Designing a nanobody against a cyanobacterial phosphopantetheine-binding protein

The target was a phosphopantetheine-binding protein from Cyanophyceae, possibly one domain of a larger chain, and the binder was a 125-residue nanobody.

Target sequence: MSDTNQAKLFEILATVAETDVGKVSSEIDLTALGLSSIDVTEVMFEIEEEFLVEFPDQEDITKRFDGLKTVNDLLTIVNTLIAEKEGG

Starting nanobody: EVQLVESGGGLVQPGGSLRLSCAASGFTSRYALTAWFRQAPGKEREGVSGIVARFGATYYADSVKGRFTISSDNAKNTVYLQMNSLRPEDTAVYYCARTDRPTRHEYDPSEYDYWGKGTLVTVSS

Predicted structure:
């Protein structure tokens, strides 16, 4: 289940960054993939469509999480949002 | 329907400052990208700066980086462009534009669905 979600997220990142999915890992910065902050909003949009979740606003992201710098930060946010939706 | 109204243009000396405003009315999507473009006489319209206000994502053209700052007041549906250290080459009509979907071609005017009528900025001694 979570392996499938990670795989989908990695494919979205690779597609937006125009790179091979094999270059995506949880430890790297989003900027290391060549993603500008505008590109990250495109990633967020694609994630919302794929997983049927909604990201909170910038202020709430900062308050609820340690920010959004690495692929792992993004994965943590996405898994949290999915869990909240499924746990109801 | 979305409408964009620019204001704040004018005549200023080199080294001066101006703040442009882009007031939006109508529906605002979660991923609305609001951008400033400018067009000098005889030149193509070029992207200057943009913001996805909900998420604080911004960008700047290299020619204005460090001198211009884009910001938003979401309660007023308004985007601002603070222009400092103005130069004669900044002289142009500045346009506010918006698209409701993310794009990786944010400097391309054809990506934007809504346009204001423009506000003139003249930087001259």
């Amino acid at each position: 289940m979570s392996d499938t979600n990670q795989a989908k997220l990695f494919e979205i990142l690779a597609t937006v960054a125009e790179t091979d999915v094999g270059k995506v890992s949880s430890e790297i910065d989003l900027t290391a993939l060549g993603l500008s902050s505008i590109d990250v909003t495109e990633v967020m949009f694609e994630i919302e469509e794929e997983f049927l979740v909604e990201f909170p606003d910038q202020e709430d992201i900062t308050k609820r999480f340690d920010g959004l710098k690495t692929v792992n930060d993004l994965l943590t946010i996405v898994n949290t949002l999915i869990a909240e939706k499924e746990g109801g | 329907e979305v409408q964009l109204v620019e204001s704040g243009g004018g005549l200023v000396q080199p080294g001066g400052s101006l703040r442009l405003s882009c007031a939006a009315s109508g529906f605002t999507s979660r991923y609305a990208l609001t951008a400033w473009f400018r067009q000098a006489p005889g030149k193509e319209r070029e992207g200057v700066s943009g913001i996805v206000a909900r998420f604080g994502a911004t960008y700047y053209a290299d020619s204005v980086k460090g001198r211009f700052t884009i910001s938003s007041d979401n309660a007023k549906n308004t985007v601002y462009l603070q222009m400092n250290s103005l130069r004669p080459e900044d002289t142009a009509v500045y346009y506010c534009a918006r698209t409701d979907r993310p794009t990786r071609h944010e400097y391309d005017p054809s990506e934007y669905d809504y346009w204001g009528k423009g506000t003139l900025v003249t930087v001259s001694s």

The site included helical target residues Val16, Ser37 to Asp39, Thr41, Glu42, Met44, Phe45, Glu48, Gln58 and Ile61, with loop residues Glu18, Ser36 and Glu54 to Asp57. Numbering is sequential along each chain and follows no antibody scheme. Each variant was built on, and compared with, the best design so far, called the current lead. All structures and binding effects were computed and would need confirming by experiment.

1. Val52Leu was predicted to hinder binding. In the binder's CDR2, valine packed against target Thr41, and leucine kept that contact while binder Phe55 also reached Thr41. The contacts did not explain the setback.

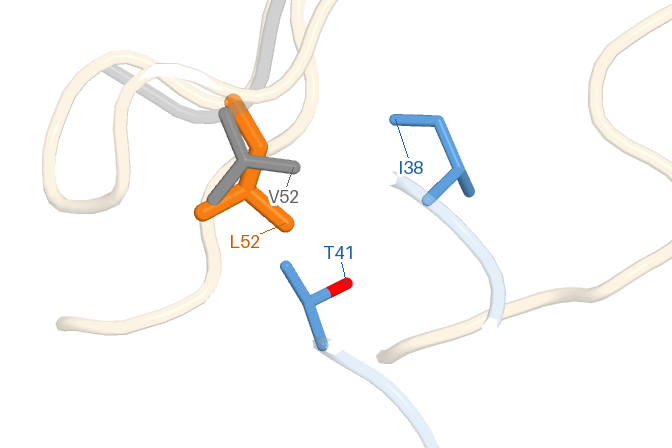
Val52Leu near target Ile38 and Thr41, with the old side chain gray, the new one orange and target residues blue. Here and below, any dashes link polar atoms that lie close in one sampled model; some don't hold up in repeat predictions, and the text doesn't count them.

2. In the Arg30Leu + Ala57Phe + Tyr59Phe + Arg101Tyr variant, modelled binding was far weaker than in the current lead. No reliable placement emerged. In the lead, binder Arg30 of CDR1 formed salt bridges with target Glu48 and Glu54, which leucine could not reproduce. The other replaced residues had rested against target Ser37, Ile38 and Phase-matched nonpolar surface at Phe45. Removing two positive charges facing an acidic target was a plausible cause, but no substitution was isolated.

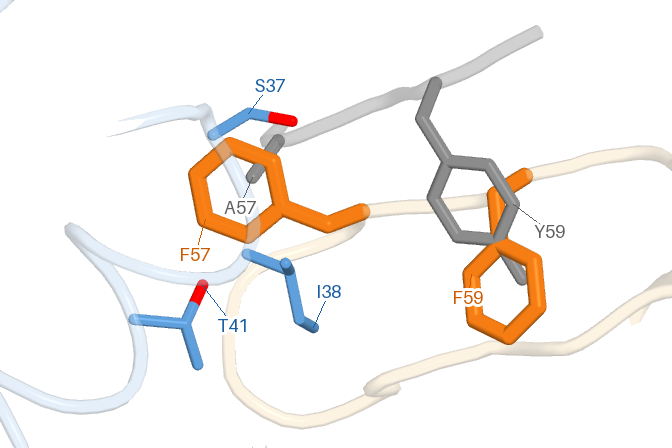
Ala57Phe and Tyr59Phe near target Ser37, Ile38 and Thr41.

3. Relative to the current lead, Tyr31Val + Glu106Phe lowered predicted affinity. Binder Tyr31, in CDR1, had lain against target Thr41, Met44, Phe45 and Glu48, hydrogen-bonding to the last, whereas valine reached only Phe45. In CDR3, the new phenylalanine packed against target Ile38, which glutamate had only grazed, but the pair was a net loss.

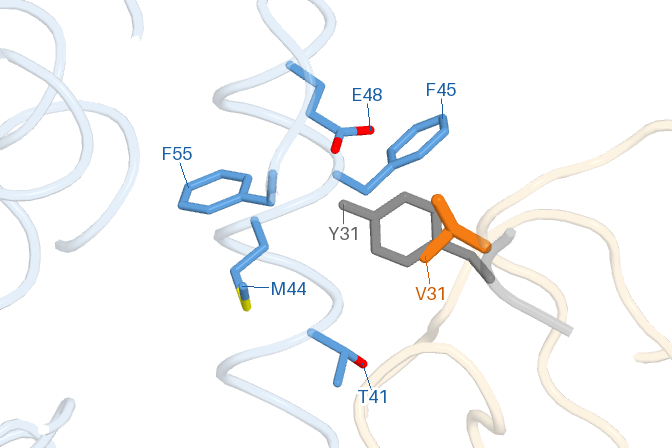
Tyr31Val near target Thr41, Met44, Phe45 and Glu48.

4. The binder with Tyr31Val alone was a weaker predicted hit than the current lead. Valine again met only target Phe45, and binder Arg30 lost its salt bridge to target Glu48 as binder Arg54 switched there from target Asp57. This substitution was thus harmful by itself, probably because a short side chain could not span the patch.

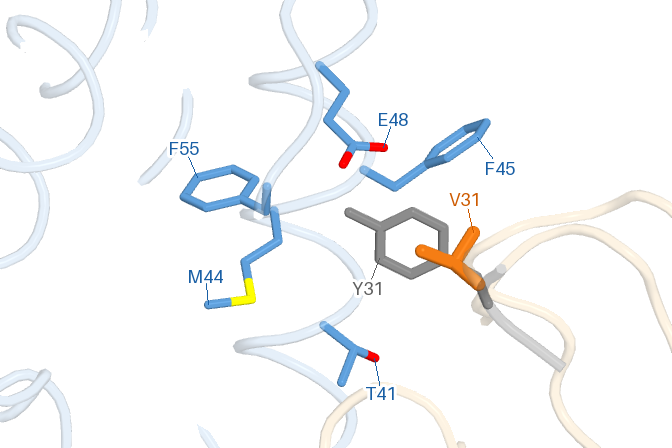
Tyr31Val with target Thr41, Met44, Phe45, Glu48 and Phe55.

5. Variant Tyr31Arg behaved in the model as roughly equivalent to the current lead. Arginine gave up most of the tyrosine contacts but packed against target Phe45 and formed a salt bridge with target Glu49. Its length and charge apparently compensated for the missing ring. The starting design remained the lead.

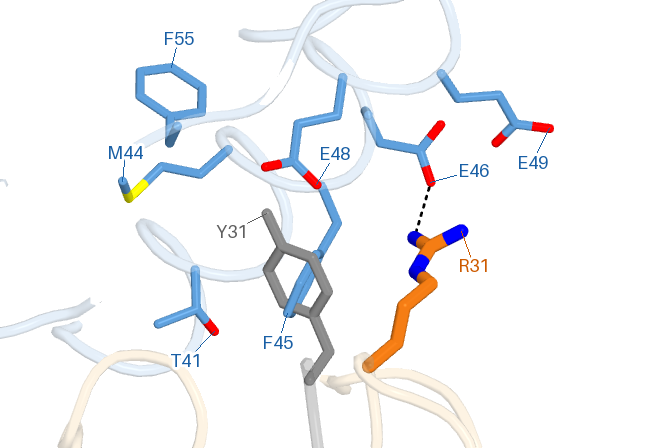
Tyr31Arg near target Phe45, Glu48 and Glu49.

6. For this binder, Ala57Phe + Arg104His was expected to hinder binding. Phenylalanine in CDR2 traded target Ile38 for Val40, Thr41 and Met44 while keeping Ser37. In CDR3, binder Arg104 had formed salt bridges with target Glu18 and Glu42 and hydrogen bonds to the backbone of target Thr15 and Val16. Histidine, shorter and mostly uncharged, retained only contact with Glu42. That loss may have outweighed the added packing.

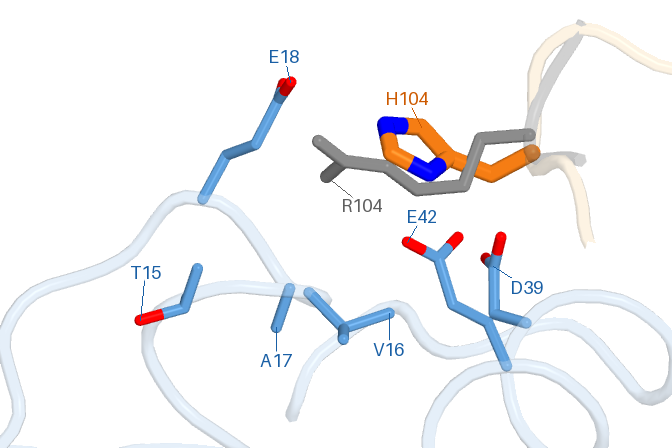
Arg104His near target Val16, Glu18 and Glu42.

7. With Tyr31Ser + Pro102Thr + Thr103Val + Arg104Lys, the computed association was weaker than in the current lead. Serine merely brushed target Phe45. Threonine lost the proline's packing on target Thr41 and Phe45, although it hydrogen-bonded to target Glu46. Valine remained peripheral, and lysine found no stable partner. CDR1 and CDR3 both lost contacts, so no single substitution could be blamed.

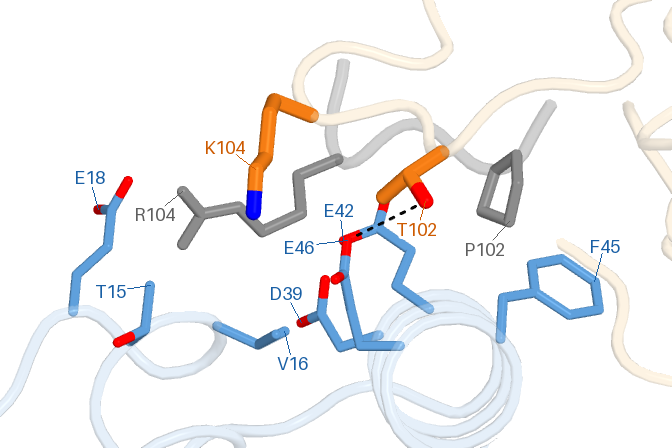
Arg104Lys and Pro102Thr near target Glu18, Glu42, Phe45 and Glu46.

8. Val52Ile + Phe55Tyr kept predicted affinity near that of the current lead. Isoleucine added target Ile38 to the existing Thr41 contact. The binder's Phe55 had packed against target Met44, Phe55 and Asp57, and tyrosine reached further, to Gln58 and Ile61, while hydrogen-bonding to the backbone of target Phe55 and Pro56. However, binder Arg30 and Arg54 lost salt bridges to target Glu54 and Asp57, respectively, perhaps cancelling the gains.

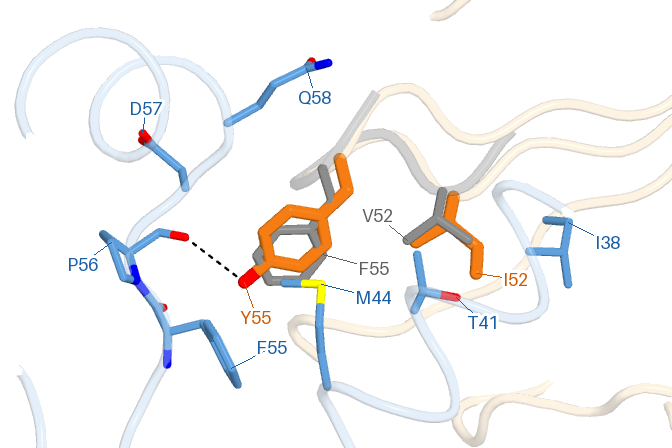
Phe55Tyr and Val52Ile near target Ile38, Thr41, Met44, Phe55 and Asp57.

9. The binder with Thr103Ile + Glu106Tyr was a stronger predicted hit than the current lead. Both replaced CDR3 residues had only skimmed the target. Isoleucine made no lasting contact, but tyrosine packed against target Ile38. Covering that hydrophobic side chain and removing a negative charge near an acidic surface could both have helped, although the substitutions were not tested separately. This variant became the lead.

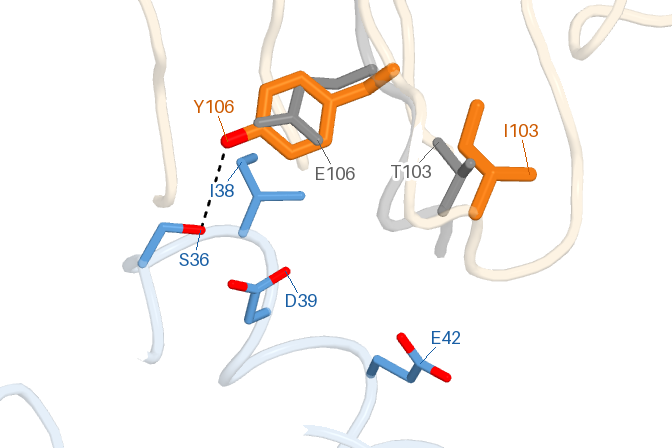
Glu106Tyr and Thr103Ile near target Ser36, Ile38, Asp39 and Glu42.

10. Variant Val52Ile + Tyr59Asn behaved as a severely compromised binder in the model. The two CDR2 positions still touched target Thr41 and Ile38, respectively, while binder Arg54 lost its bonds to target Glu48 and Phe55. Since Val52Ile had been tolerated in variant 8, suspicion fell on asparagine, a small, polar partner for Ile38, though the evidence was indirect.

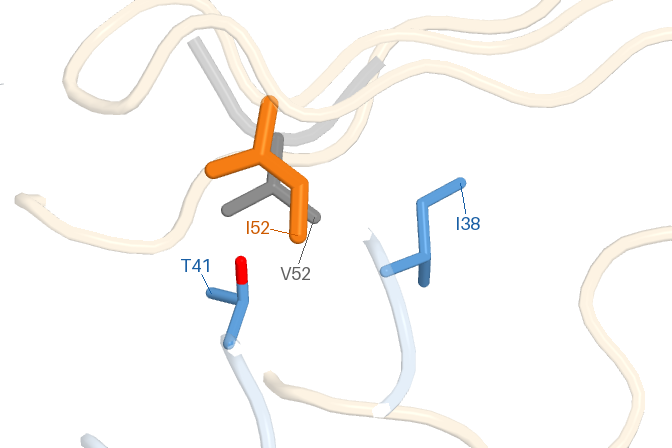
Val52Ile near target Ile38 and Thr41.

11. Val52Asp + Ala57Val + Ile103Ser + Asp113Ala was predicted to hinder binding greatly. Aspartate all but lost the valine's contact with target Thr41, and the new valine at binder position 57 kept target Ser37 but lost Ile38. Binder positions 103 and 113 made little or no contact before or after. A carboxylate beside target Ile38 and Thr41 was a likely liability, but its effect was not isolated.

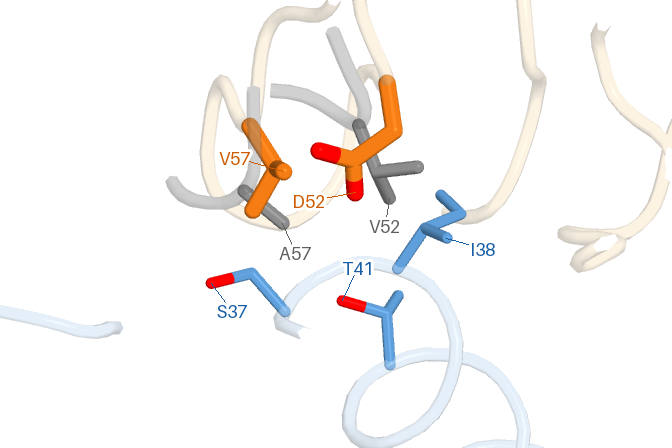
Ala57Val and Val52Asp near target Ser37, Ile38 and Thr41.

12. In the Arg54Thr variant, computed binding was stronger than in the current lead. The CDR2 arginine had formed a salt bridge with target Glu48 and a hydrogen bond to the backbone of target Phe55. Threonine instead packed against target Asp57, and its backbone hydrogen-bonded to that of target Gln58. Binder Arg30 gained a salt bridge to Asp57, and binder Tyr31 recovered its contact with target Met44 and hydrogen bond to Glu48. The smaller residue may have relieved competition for one acidic patch. It was carried forward.

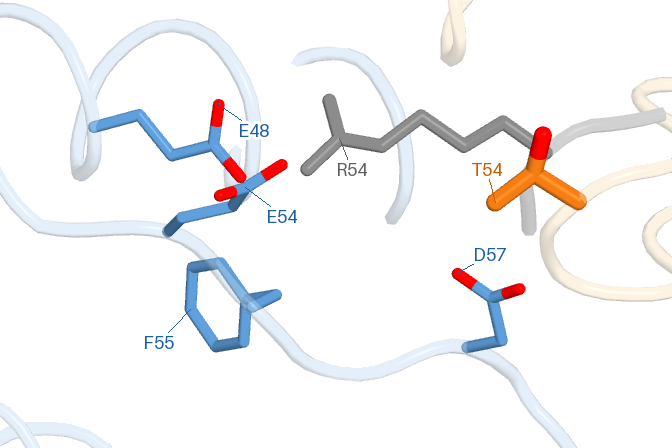
Arg54Thr near target Glu48, Glu54, Phe55 and Asp57.

13. Against the current lead, Arg30Tyr + Tyr31Ile + Thr54Lys + Tyr106Leu sharply lowered predicted affinity. The complex could not be modelled with confidence. The substitutions removed the binder's Arg30 salt bridges, the broad Tyr31 contact and a hydrogen bond that Tyr106 now made to target Ser36, while restoring a long cation at position 54. Any of these could have contributed.

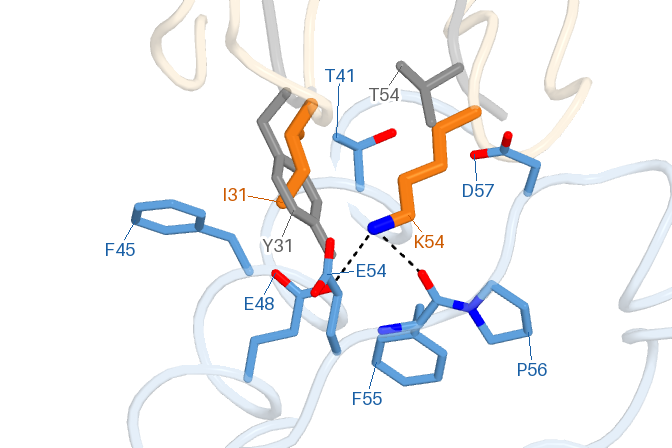
Tyr31Ile and Thr54Lys near target Thr41, Phe45, Glu48 and Asp57.

14. The binder with Tyr59Trp was predicted to be a hit comparable to the current lead. Tryptophan packed against target Ile38 as tyrosine had, suggesting that either ring covered it adequately. The lead was unchanged.

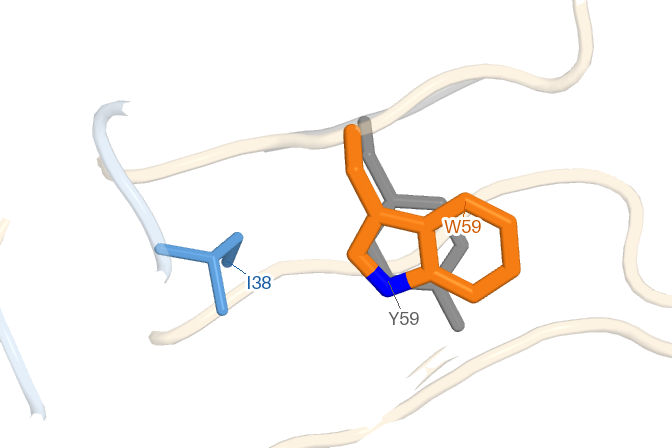
Tyr59Trp beside target Ile38.

15. Variant Tyr31Ser was modelled as a badly compromised binder. Serine held none of the tyrosine's contacts with target Thr41, Met44, Phae45 or Glu48, and binder Arg30 lost its salt bridge to target Asp57. As with valine, the side chain appeared too short for this patch.

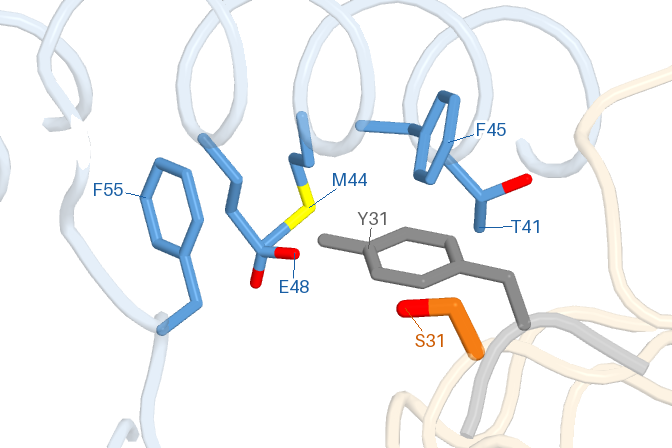
Tyr31Ser near target Thr41, Met44, Phe45 and Glu48.

16. Tyr59Trp + Thr99Val + Arg104Lys + Asp108Glu was predicted to help binding. Tryptophan again covered target Ile38, and binder positions 99 and 108 made no persistent contact. Lysine kept the arginine's hydrogen bond to the backbone of target Val16 and exchanged packing on target Glu42 for a salt bridge with target Asp39. That bridge was a plausible source of the gain, since Tyr59Trp alone had been neutral. Lysine had found no partner in variant 7, however, so its role probably depended on the surrounding loop. All four substitutions entered the lead.

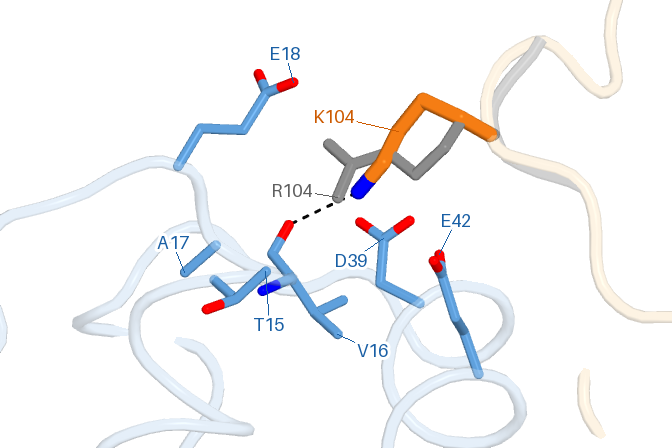
Arg104Lys near target Val16, Asp39 and Glu42.

17. In the Pro102Leu variant, expected binding was weaker than in the current lead. The CDR3 proline had packed against target Glu42 and Phe45, whereas leucine kept only Phe45. Among other losses, binder Lys104 gave up its hydrogen bond to target Val16. Proline's rigid ring may have held the loop in a favorable shape.

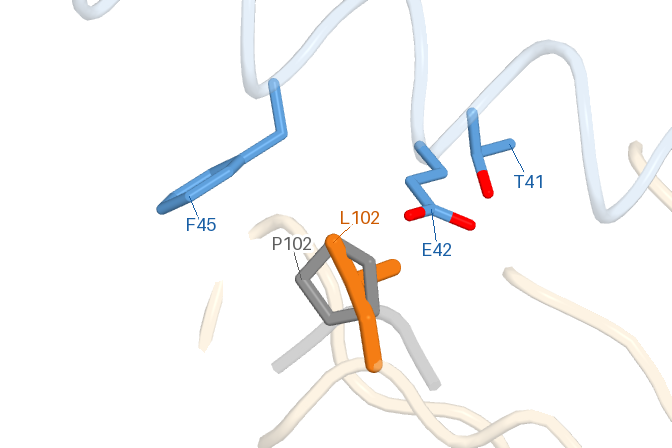
Pro102Leu near target Thr41, Glu42 and Phe45.

18. With the current lead as the baseline, Tyr31Phe + Pro102Leu reduced predicted affinity. Phenylalanine preserved the tyrosine's packing but could not hydrogen-bond to target Glu48, and leucine now touched both target Glu42 and Phe45. Binder Arg30 lost its bridges to target Glu54 and Asp57, and binder Tyr106 its bond to target Ser36. Because Pro102Leu was already unfavorable alone, the value of the tyrosine hydroxyl remained uncertain.

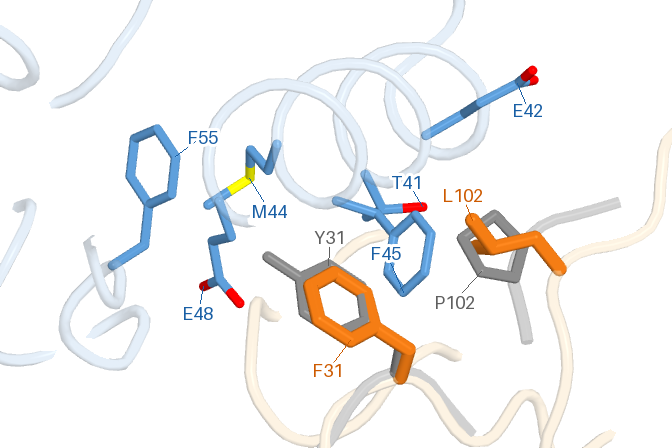
Tyr31Phe and Pro102Leu near target Thr41, Glu42, Met44, Phe45 and Glu48.

The best design overall was variant 16, carrying Arg54Thr + Tyr59Trp + Thr99Val + Thr103Ile + Arg104Lys + Glu106Tyr + Asp108Glu. Its interface was modelled with confidence, and its predicted binding was far better than that of the starting nanobody.

Final sequence: EVQLVESGGGLVQPGGSLRLSCAASGFTSRYALTAWFRQAPGKEREGVSGIVATFGATWYADSVKGRFTISSDNAKNTVYLQMNSLRPEDTAVYYCARVDRPIKHYYEPSEYDYWGKGTLVTVSS

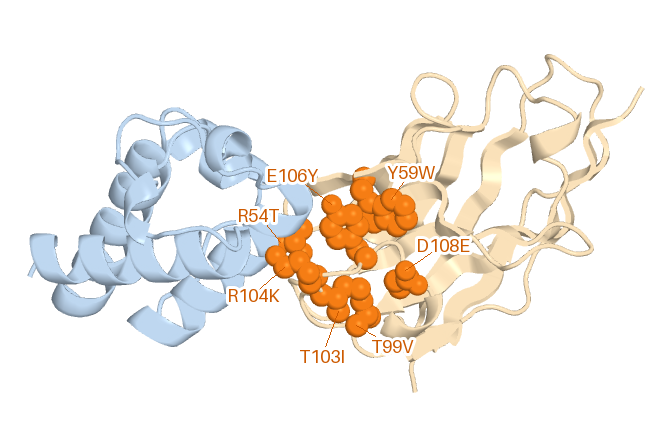
The final complex, with the target pale blue, the binder pale orange and side chains that differ from the start shown as orange spheres.

Overall, the predictions favored broad packing on the target's helical face, flanked by well-placed positive charges. In CDR1, binder Arg30 engaged target Glu48, Glu54 and Asp57, while Tyr31 covered target Thr41, Met44 and Phe45. Position 31 called for a large side chain, with arginine an approximate substitute. In CDR2, the predictions favored valine over leucine at 52 and threonine over arginine at 54, alongside aromatic rings at 55 and 59 against target Met44 and Ile38, respectively. In CDR3, they favored proline at 102 against target Phe45 and, with less direct evidence, a long cation at 104 near target Val16 and Asp39 and tyrosine at 106 beside target Ile38.

The clearest changes to avoid were shortening binder residue 31 and replacing Pro102 with leucine. Loss of Arg30, aspartate at 52 and asparagine at 59 were also suspect, although they appeared only in combinations. Despite the target's acidity, positive charge seemed to help only where it had room and a suitable partner.